User: The target is a haloacid dehalogenase-like hydrolase from Rubrobacteraceae.

Target sequence: MNVFFDIQGTLVCGGRARPHVREVFETLTREGHRVYLWSSGGRAYANSAAALLGVEDLVLECFSKSSYLPVSVDFVVDDYPDLVAMHGGHTVPFFDGDPEDDGLLAALDAVRKAAANGYSPDG

Starting minibinder: MSRLEREVVAVAAEYAEDAAILLEFQLEKDHKAFFFKVLELGGDGQPEVQFYLALMDFIYARGGNYTLEDFKRAFAREDEIYRRRAR

Co-folded model of the target and the binder:
Amino acid sequence: MNVFFDIQGTLVCGGRARPHVREVFETLTREGHRVYLWSSGGRAYANSAAALLGVEDLVLECFSKSSYLPVSVDFVVDDYPDLVAMHGGHTVPFFDGDPEDDGLLAALDAVRKAAANGYSPDG
Amino acid sequence: MSRLEREVVAVAAEYAEDAAILLEFQLEKDHKAFFFKVLELGGDGQPEVQFYLALMDFIYARGGNYTLEDFKRAFAREDEIYRRRAR
């Protein structure tokens, strides 16, 4: 699946990384998923987030939420439920900087459940 | 920073100190300071912040292949868009 992650409130709180970002992205990649970032802040903003998080090697592309996308949005991880309802995916609790946050581990489980239910990662 | 980058920061500063600060953090690759500053300004959903980030997208897309005049034209375009949202 093409898995799209939002940034502010999903992966970061200001300059603080949500726990387990790299672990989750590595696991998704090993299991045959494609990881993308997208943001209302644009491509440069999203690319800076990948650098901050130390996951540039695991993110295939960064997109603006307002741009045409050359790939399908198969699964969204976001703290806004309306976006998740539109595309399918998993709503995470808003990240407030808690170093013990496990919201991304729950998102990984949700991707695994979606894949097991016959959703094709090919597209 | 390069001479072009310093001139670009100066153009942003003529408009607003916060625009120059964000742009300088981005150009210096101080990502932590950059993201804290974005949050301080109200986050990437705020129209003013989106205006500043669009200028960074202009620079990012060109990878140094632009003139100061190119940047000034992009600035004027994005400023017009922002003013329409702010109304």

Where does the binder sit?

Reply: It lies along the target helix bearing R43, A44, Y45, S48 and L52, and reaches the target loops around G14 and G41, mainly through its own third and fourth helices. All structures and binding outcomes here are computed predictions, not measurements.

User: Which direction does affinity move with the binder mutation F35S?

Reply: Sharply downward, as predicted. F35, on the binder's third helix, rests against target Y45, S48, A49 and L52. With serine, no reliable pose emerges, probably because a small polar group cannot cover that largely nonpolar patch. The start remains the best design so far.

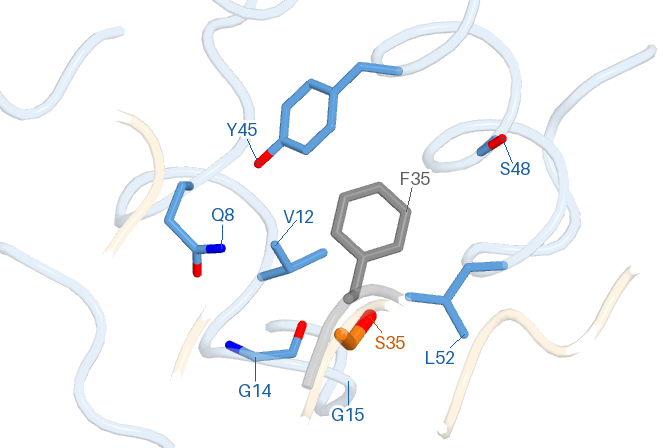
F35S laid onto the earlier pose near target Y45, S48 and L52, with the old side chain gray, the new one orange and target residues blue. These views use one predicted model apiece and draw its polar contacts as dashes; some don't hold up in repeat predictions, and the text doesn't count them.

User: M56A: keep or toss, binding-wise?

Reply: Keep; predicted binding improves. Methionine and alanine both just graze target A44 from the fourth helix. Elsewhere, binder F34, F36 and D57 gain packing against target A44, L52 and R43, respectively, while binder Q26 loses its hydrogen bond to target S48 and binder H31 leaves target L52. The smaller residue may let its neighbors settle closer. This becomes the best design so far, which is always the base for the next variant.

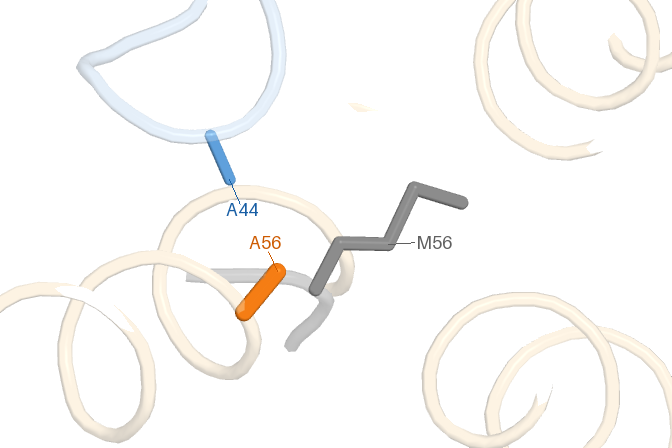
M56A beside target A44.

User: I only have budget for variants that improve binding. Does F34L with F35V qualify?

Reply: It doesn't; modelled binding drops steeply. The two rings cover the target helix at A44, Y45, S48, A49 and L52, and their replacements yield no dependable pose. Hydrophobicity alone seems insufficient, though the mutations' effects cannot be separated.

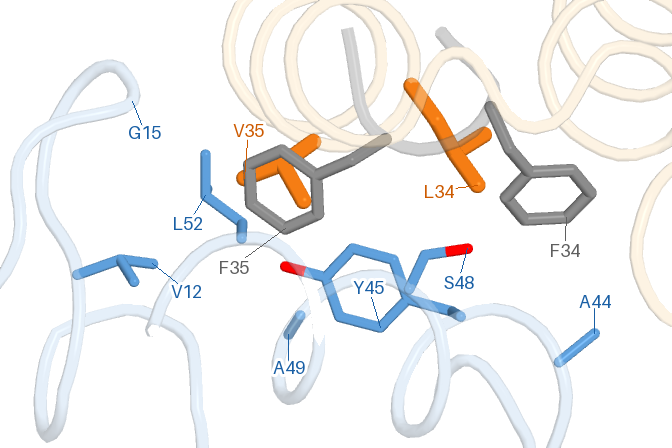
F34L and F35V near target A44, Y45, S48 and L52.

User: True or false: F34L with L39I would cost the binder some binding.

Reply: True, much of the predicted binding is lost. Binder F34 meets target A44, Y45 and S48, while L39, farther along the third helix, meets target G14. The variant cannot be placed with confidence. Either the missing ring or isoleucine's branch near the backbone could spoil the fit.

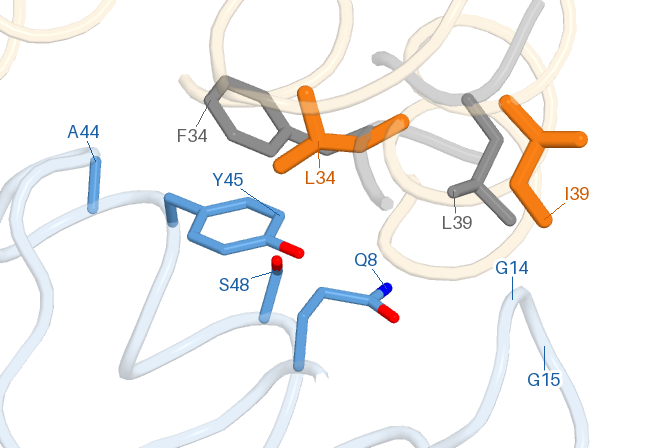
F34L and L39I laid onto the earlier pose near target G14, A44, Y45 and S48.

User: Tighter or looser binding after F35I?

Reply: Much looser, by prediction. Isoleucine still reaches target Y45, S48, A49 and L52. Binder F34, F36 and L53 lose contact with target A44, L52 and Y45, respectively, although binder H31 and D44 gain hydrogen bonds. These mixed changes don't fully explain the drop; a flat ring may support the surrounding packing better.

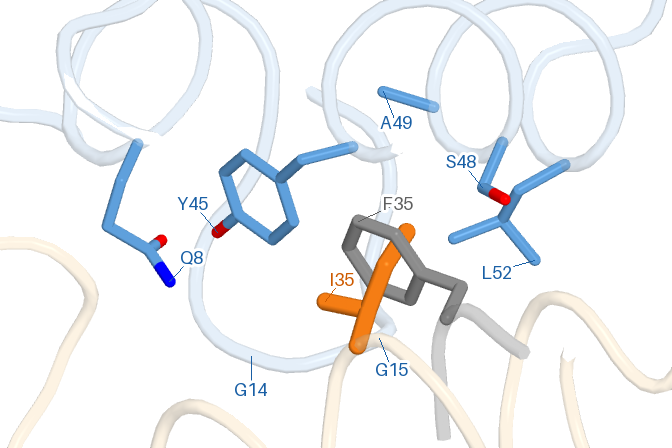
F35I among target Y45, S48, A49 and L52.

User: What's the effect of L39Y with D57Q on binding?

Reply: Negative, and strongly so in the prediction. D57, on the binder's fourth helix, hydrogen-bonds to the backbone of target R43 and A44 at the start of a helix, a natural place for a carboxylate. Glutamine is longer and neutral, while tyrosine may crowd target G14. Either could explain why no convincing pose appears.

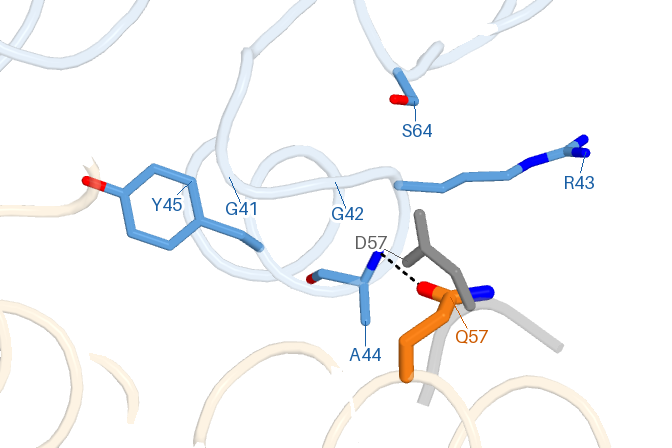
D57Q near target G42, R43 and A44.

User: Which way does affinity move with F36V and L39H?

Reply: Far downward, computationally. On the third helix, F36 lies against target G15 and L52, whereas valine only brushes target G14. Histidine keeps leucine's contact with that glycine but is more polar. Reduced nonpolar coverage is a plausible cause, with neither mutation isolated.

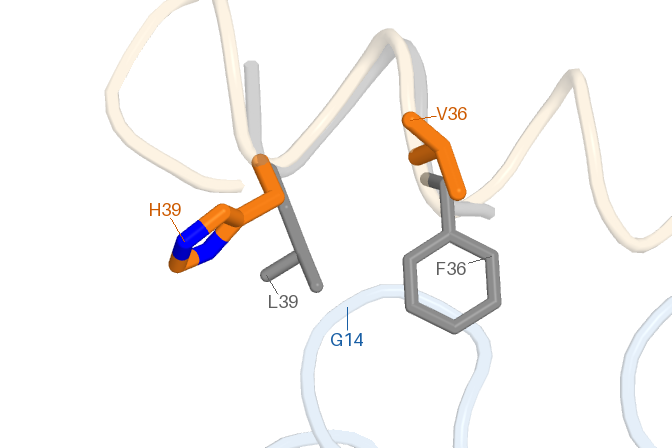
F36V and L39H near target G14, with the old binder laid onto the new pose.

User: Keep or toss L39R?

Reply: Toss; expected binding worsens greatly. Leucine rests on target G14, and arginine gives no trustworthy pose. A glycine offers mostly backbone to lean on, which probably suits a compact nonpolar side chain better than a long charged one.

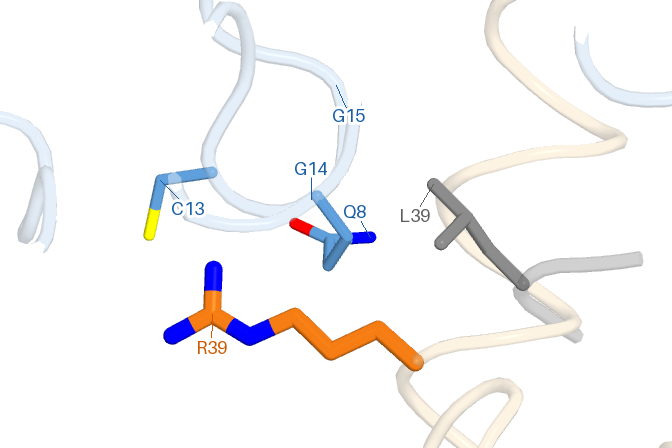
L39R near target Q8, C13, G14 and G15.

User: Does V38A with D57N qualify for my improvements-only budget?

Reply: It doesn't; predicted binding falls a long way. Alanine retains valine's contact from the third helix to target Y45. Asparagine keeps the backbone hydrogen bonds to target R43 and A44 and adds one to G41, though packing on R43 goes. The contacts hardly explain so large a loss. Removing the charge at the target helix's start, or shrinking the valine, may matter.

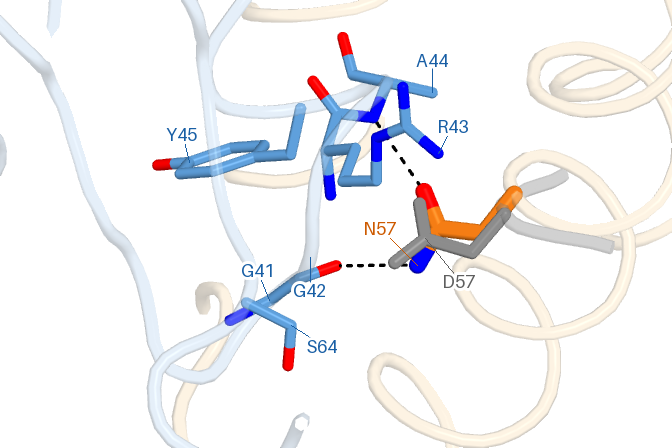
D57N beside target G41, G42, R43 and A44.

User: True or false: D44E with Y60F would cost some binding.

Reply: False; it gains binding in the prediction. In the binder's loop, D44 touches only target Y45. The longer glutamate also reaches target Q8 and G41 and hydrogen-bonds to Y45. On the fourth helix, phenylalanine preserves tyrosine's contacts with target R43, A44 and N47. The added reach may help, but neither mutation is tested alone. Both carry forward in the best design so far.

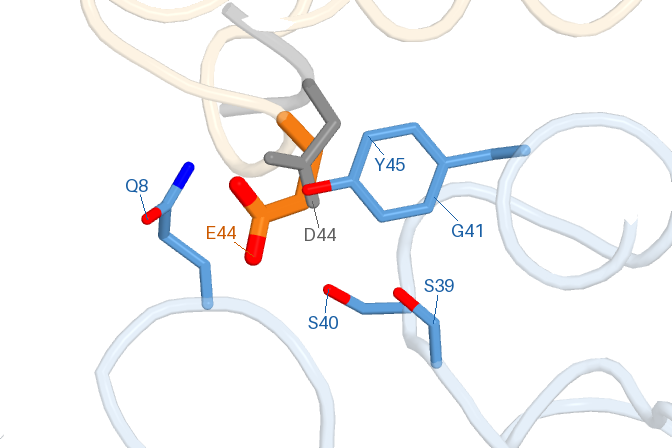
D44E near target Q8, G41 and Y45.

User: Tighter or looser after L53D with A56Y?

Reply: Far looser, as modelled, with no reliable pose. L53, on the binder's fourth helix, covers target G41 and Y45, where aspartate would probably bury a charge. Tyrosine also adds bulk where binder A56 skims target A44. Either could be responsible.

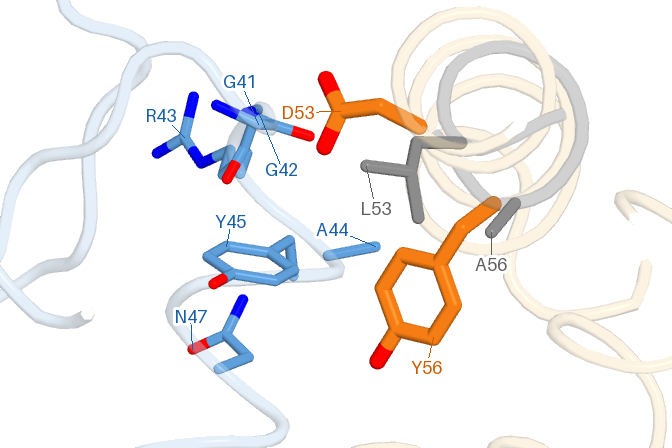
L53D and A56Y laid onto the earlier pose near target G41, A44 and Y45.

User: What's the effect of H31W with E44V?

Reply: Negative; the predicted loss is large. H31, on the binder's third helix, contacts target S48 and A51, and binder E44 hydrogen-bonds to target Y45. The variant has no well-defined placement. Tryptophan may be too large and valine cannot make that side-chain bond, so both are suspects.

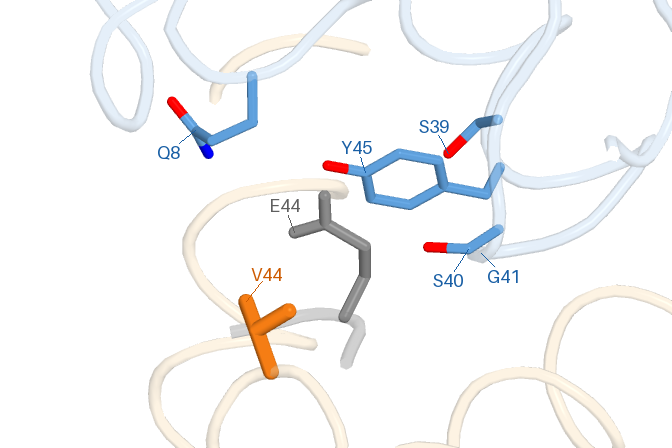
E44V laid onto the earlier pose near target Q8, G41 and Y45.

User: Where does affinity go with H31Y and F60E?

Reply: Steeply downward in the prediction, leaving the pose uncertain. Glutamate removes the ring lying across target R43, A44 and N47, while tyrosine enlarges the side chain facing target S48 and A51. Any attraction between glutamate and the arginine apparently fails to offset the combined changes.

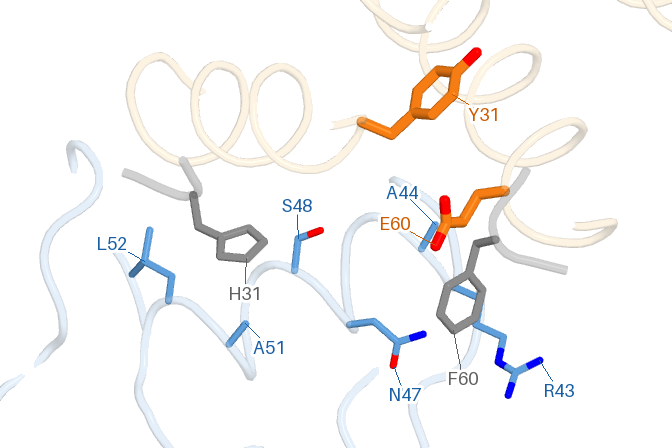
H31Y and F60E near target R43, N47, S48 and A51.

User: E44H with Q50M: keep or toss?

Reply: Toss; computed binding is much worse, and no credible pose emerges. Binder E44 engages target Q8, G41 and Y45, whereas Q50, on the fourth helix, only grazes target S40. Losing glutamate's reach and hydrogen bond seems the likelier cause, though methionine could contribute.

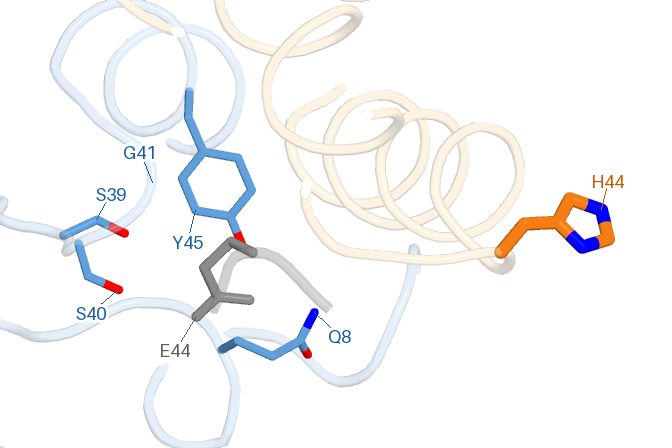
E44H laid onto the earlier pose near target Q8, G41 and Y45.

User: If I only pay for better binding, does L53V qualify?

Reply: It doesn't; predicted binding goes down sharply. Leucine spans target G41 and Y45, but valine reaches only G41. Despite some new contacts elsewhere, binder F34 loses target S48, and binder D57 loses target G42 and its backbone hydrogen bond to R43. The shorter side chain seems to unsettle the wider interface.

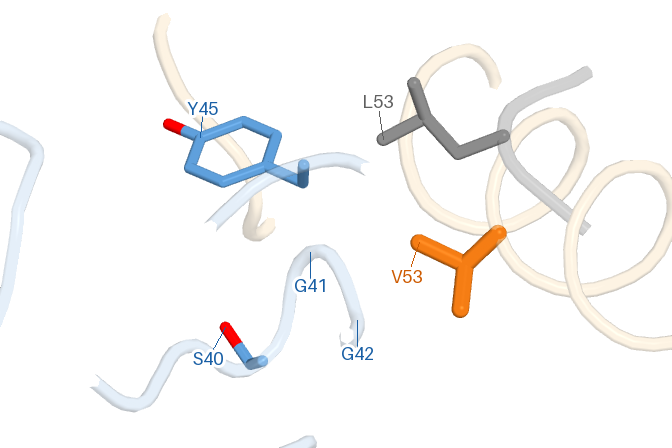
L53V near target G41, G42 and Y45.

User: True or false: Q50K would cost some binding.

Reply: False; predicted binding stays about the same. Lysine, like glutamine, scarcely meets target S40, so this peripheral position probably has room for a charge. The best design so far keeps Q50.

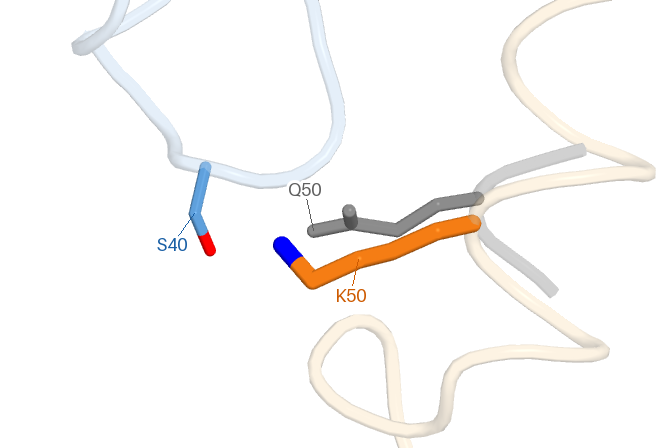
Q50K beside target S40.

User: Tighter or looser with F34L and L53K?

Reply: Much looser is the expectation. Binder F34 touches target Y45 and S48, and binder L53 touches target G41 and Y45. The variant lacks a dependable pose, perhaps because that tyrosine loses an aromatic neighbor and gains a charged one. F34L never appears alone, so its own cost is unclear.

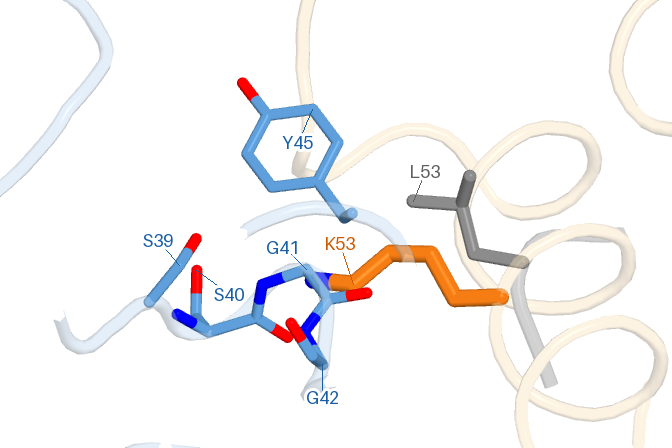
L53K laid onto the earlier pose near target G41, G42 and Y45.

User: A verdict on the effect of F35N with E44D?

Reply: Negative, by a wide predicted margin, with no clear pose. Asparagine replaces the ring covering target Y45, S48, A49 and L52, and aspartate shortens the side chain that hydrogen-bonds to Y45. Earlier designs dock with binder D44, while both single mutations of F35 fare badly, so F35N is probably the larger problem.

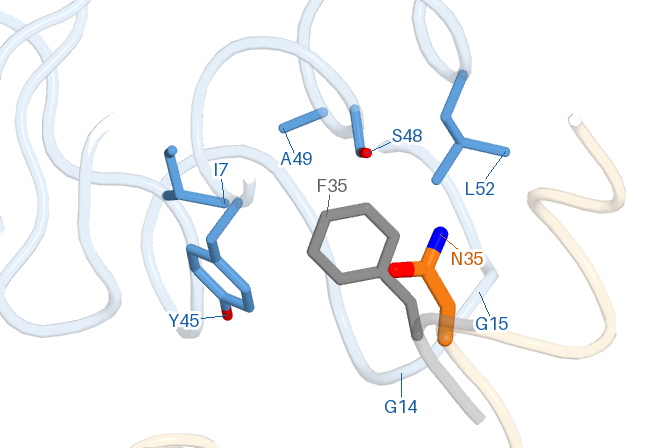
F35N laid onto the earlier pose near target Y45, S48, A49 and L52.

User: Which direction does affinity move with F60W and A61E?

Reply: Upward, as predicted. Tryptophan keeps phenylalanine's contacts with target R43, A44 and N47 using a broader ring. Next door on the fourth helix, A61 has no steady target contact, but glutamate forms a salt bridge with target R43. Ring packing and charge pairing both suit arginine, though their shares of the gain are unknown. Both mutations are kept.

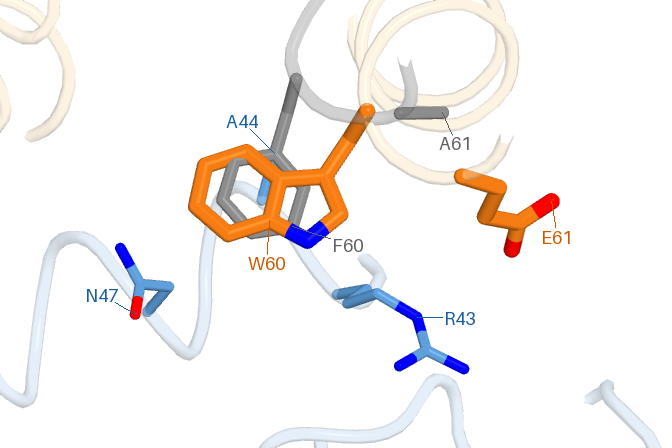
F60W and A61E near target R43, A44 and N47.

User: Which design is best overall?

Reply: The one carrying D44E, M56A, Y60W and A61E relative to the start. Its predicted binding is far better than the start's, and its interface is modelled with confidence.

Final sequence: MSRLEREVVAVAAEYAEDAAILLEFQLEKDHKAFFFKVLELGGEGQPEVQFYLALADFIWERGGNYTLEDFKRAFAREDEIYRRRAR

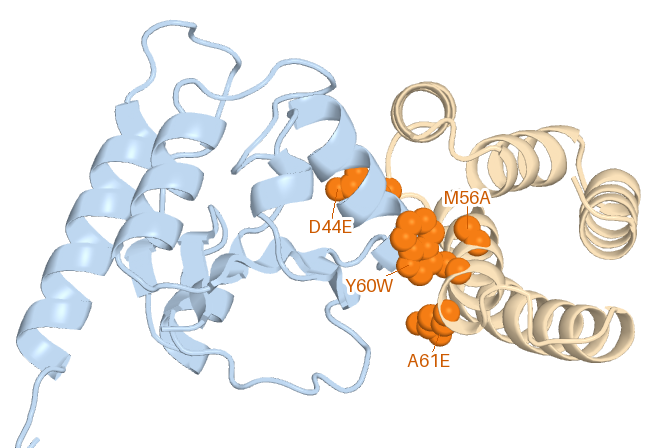
The whole final complex, with the target pale blue, the binder pale orange and side chains that differ from the start as orange spheres.

User: What does this target want from a binder?

Reply: The predictions favor a nonpolar core around target Y45, with phenylalanine at binder position 35 and leucine at 53. Even isoleucine at the former or valine at the latter is costly. Binder L39 suits the target's G14 loop, where arginine fares badly. Binder H31, F34, F36 and V38 also look worth preserving, though that evidence comes from paired mutations.

Around the core, the predictions favor well-placed acidic residues: binder D57 against the backbone of target R43 and A44, binder E44 reaching target Y45, and binder E61 pairing with target R43, beside a broad aromatic at binder position 60. These preferences also rest on paired mutations. Binder position 56 does better with a small alanine, and 50 tolerates lysine. Avoid shrinking the core side chains, putting polar or charged groups among them, or assuming that an amide can replace the carboxylate at binder position 57.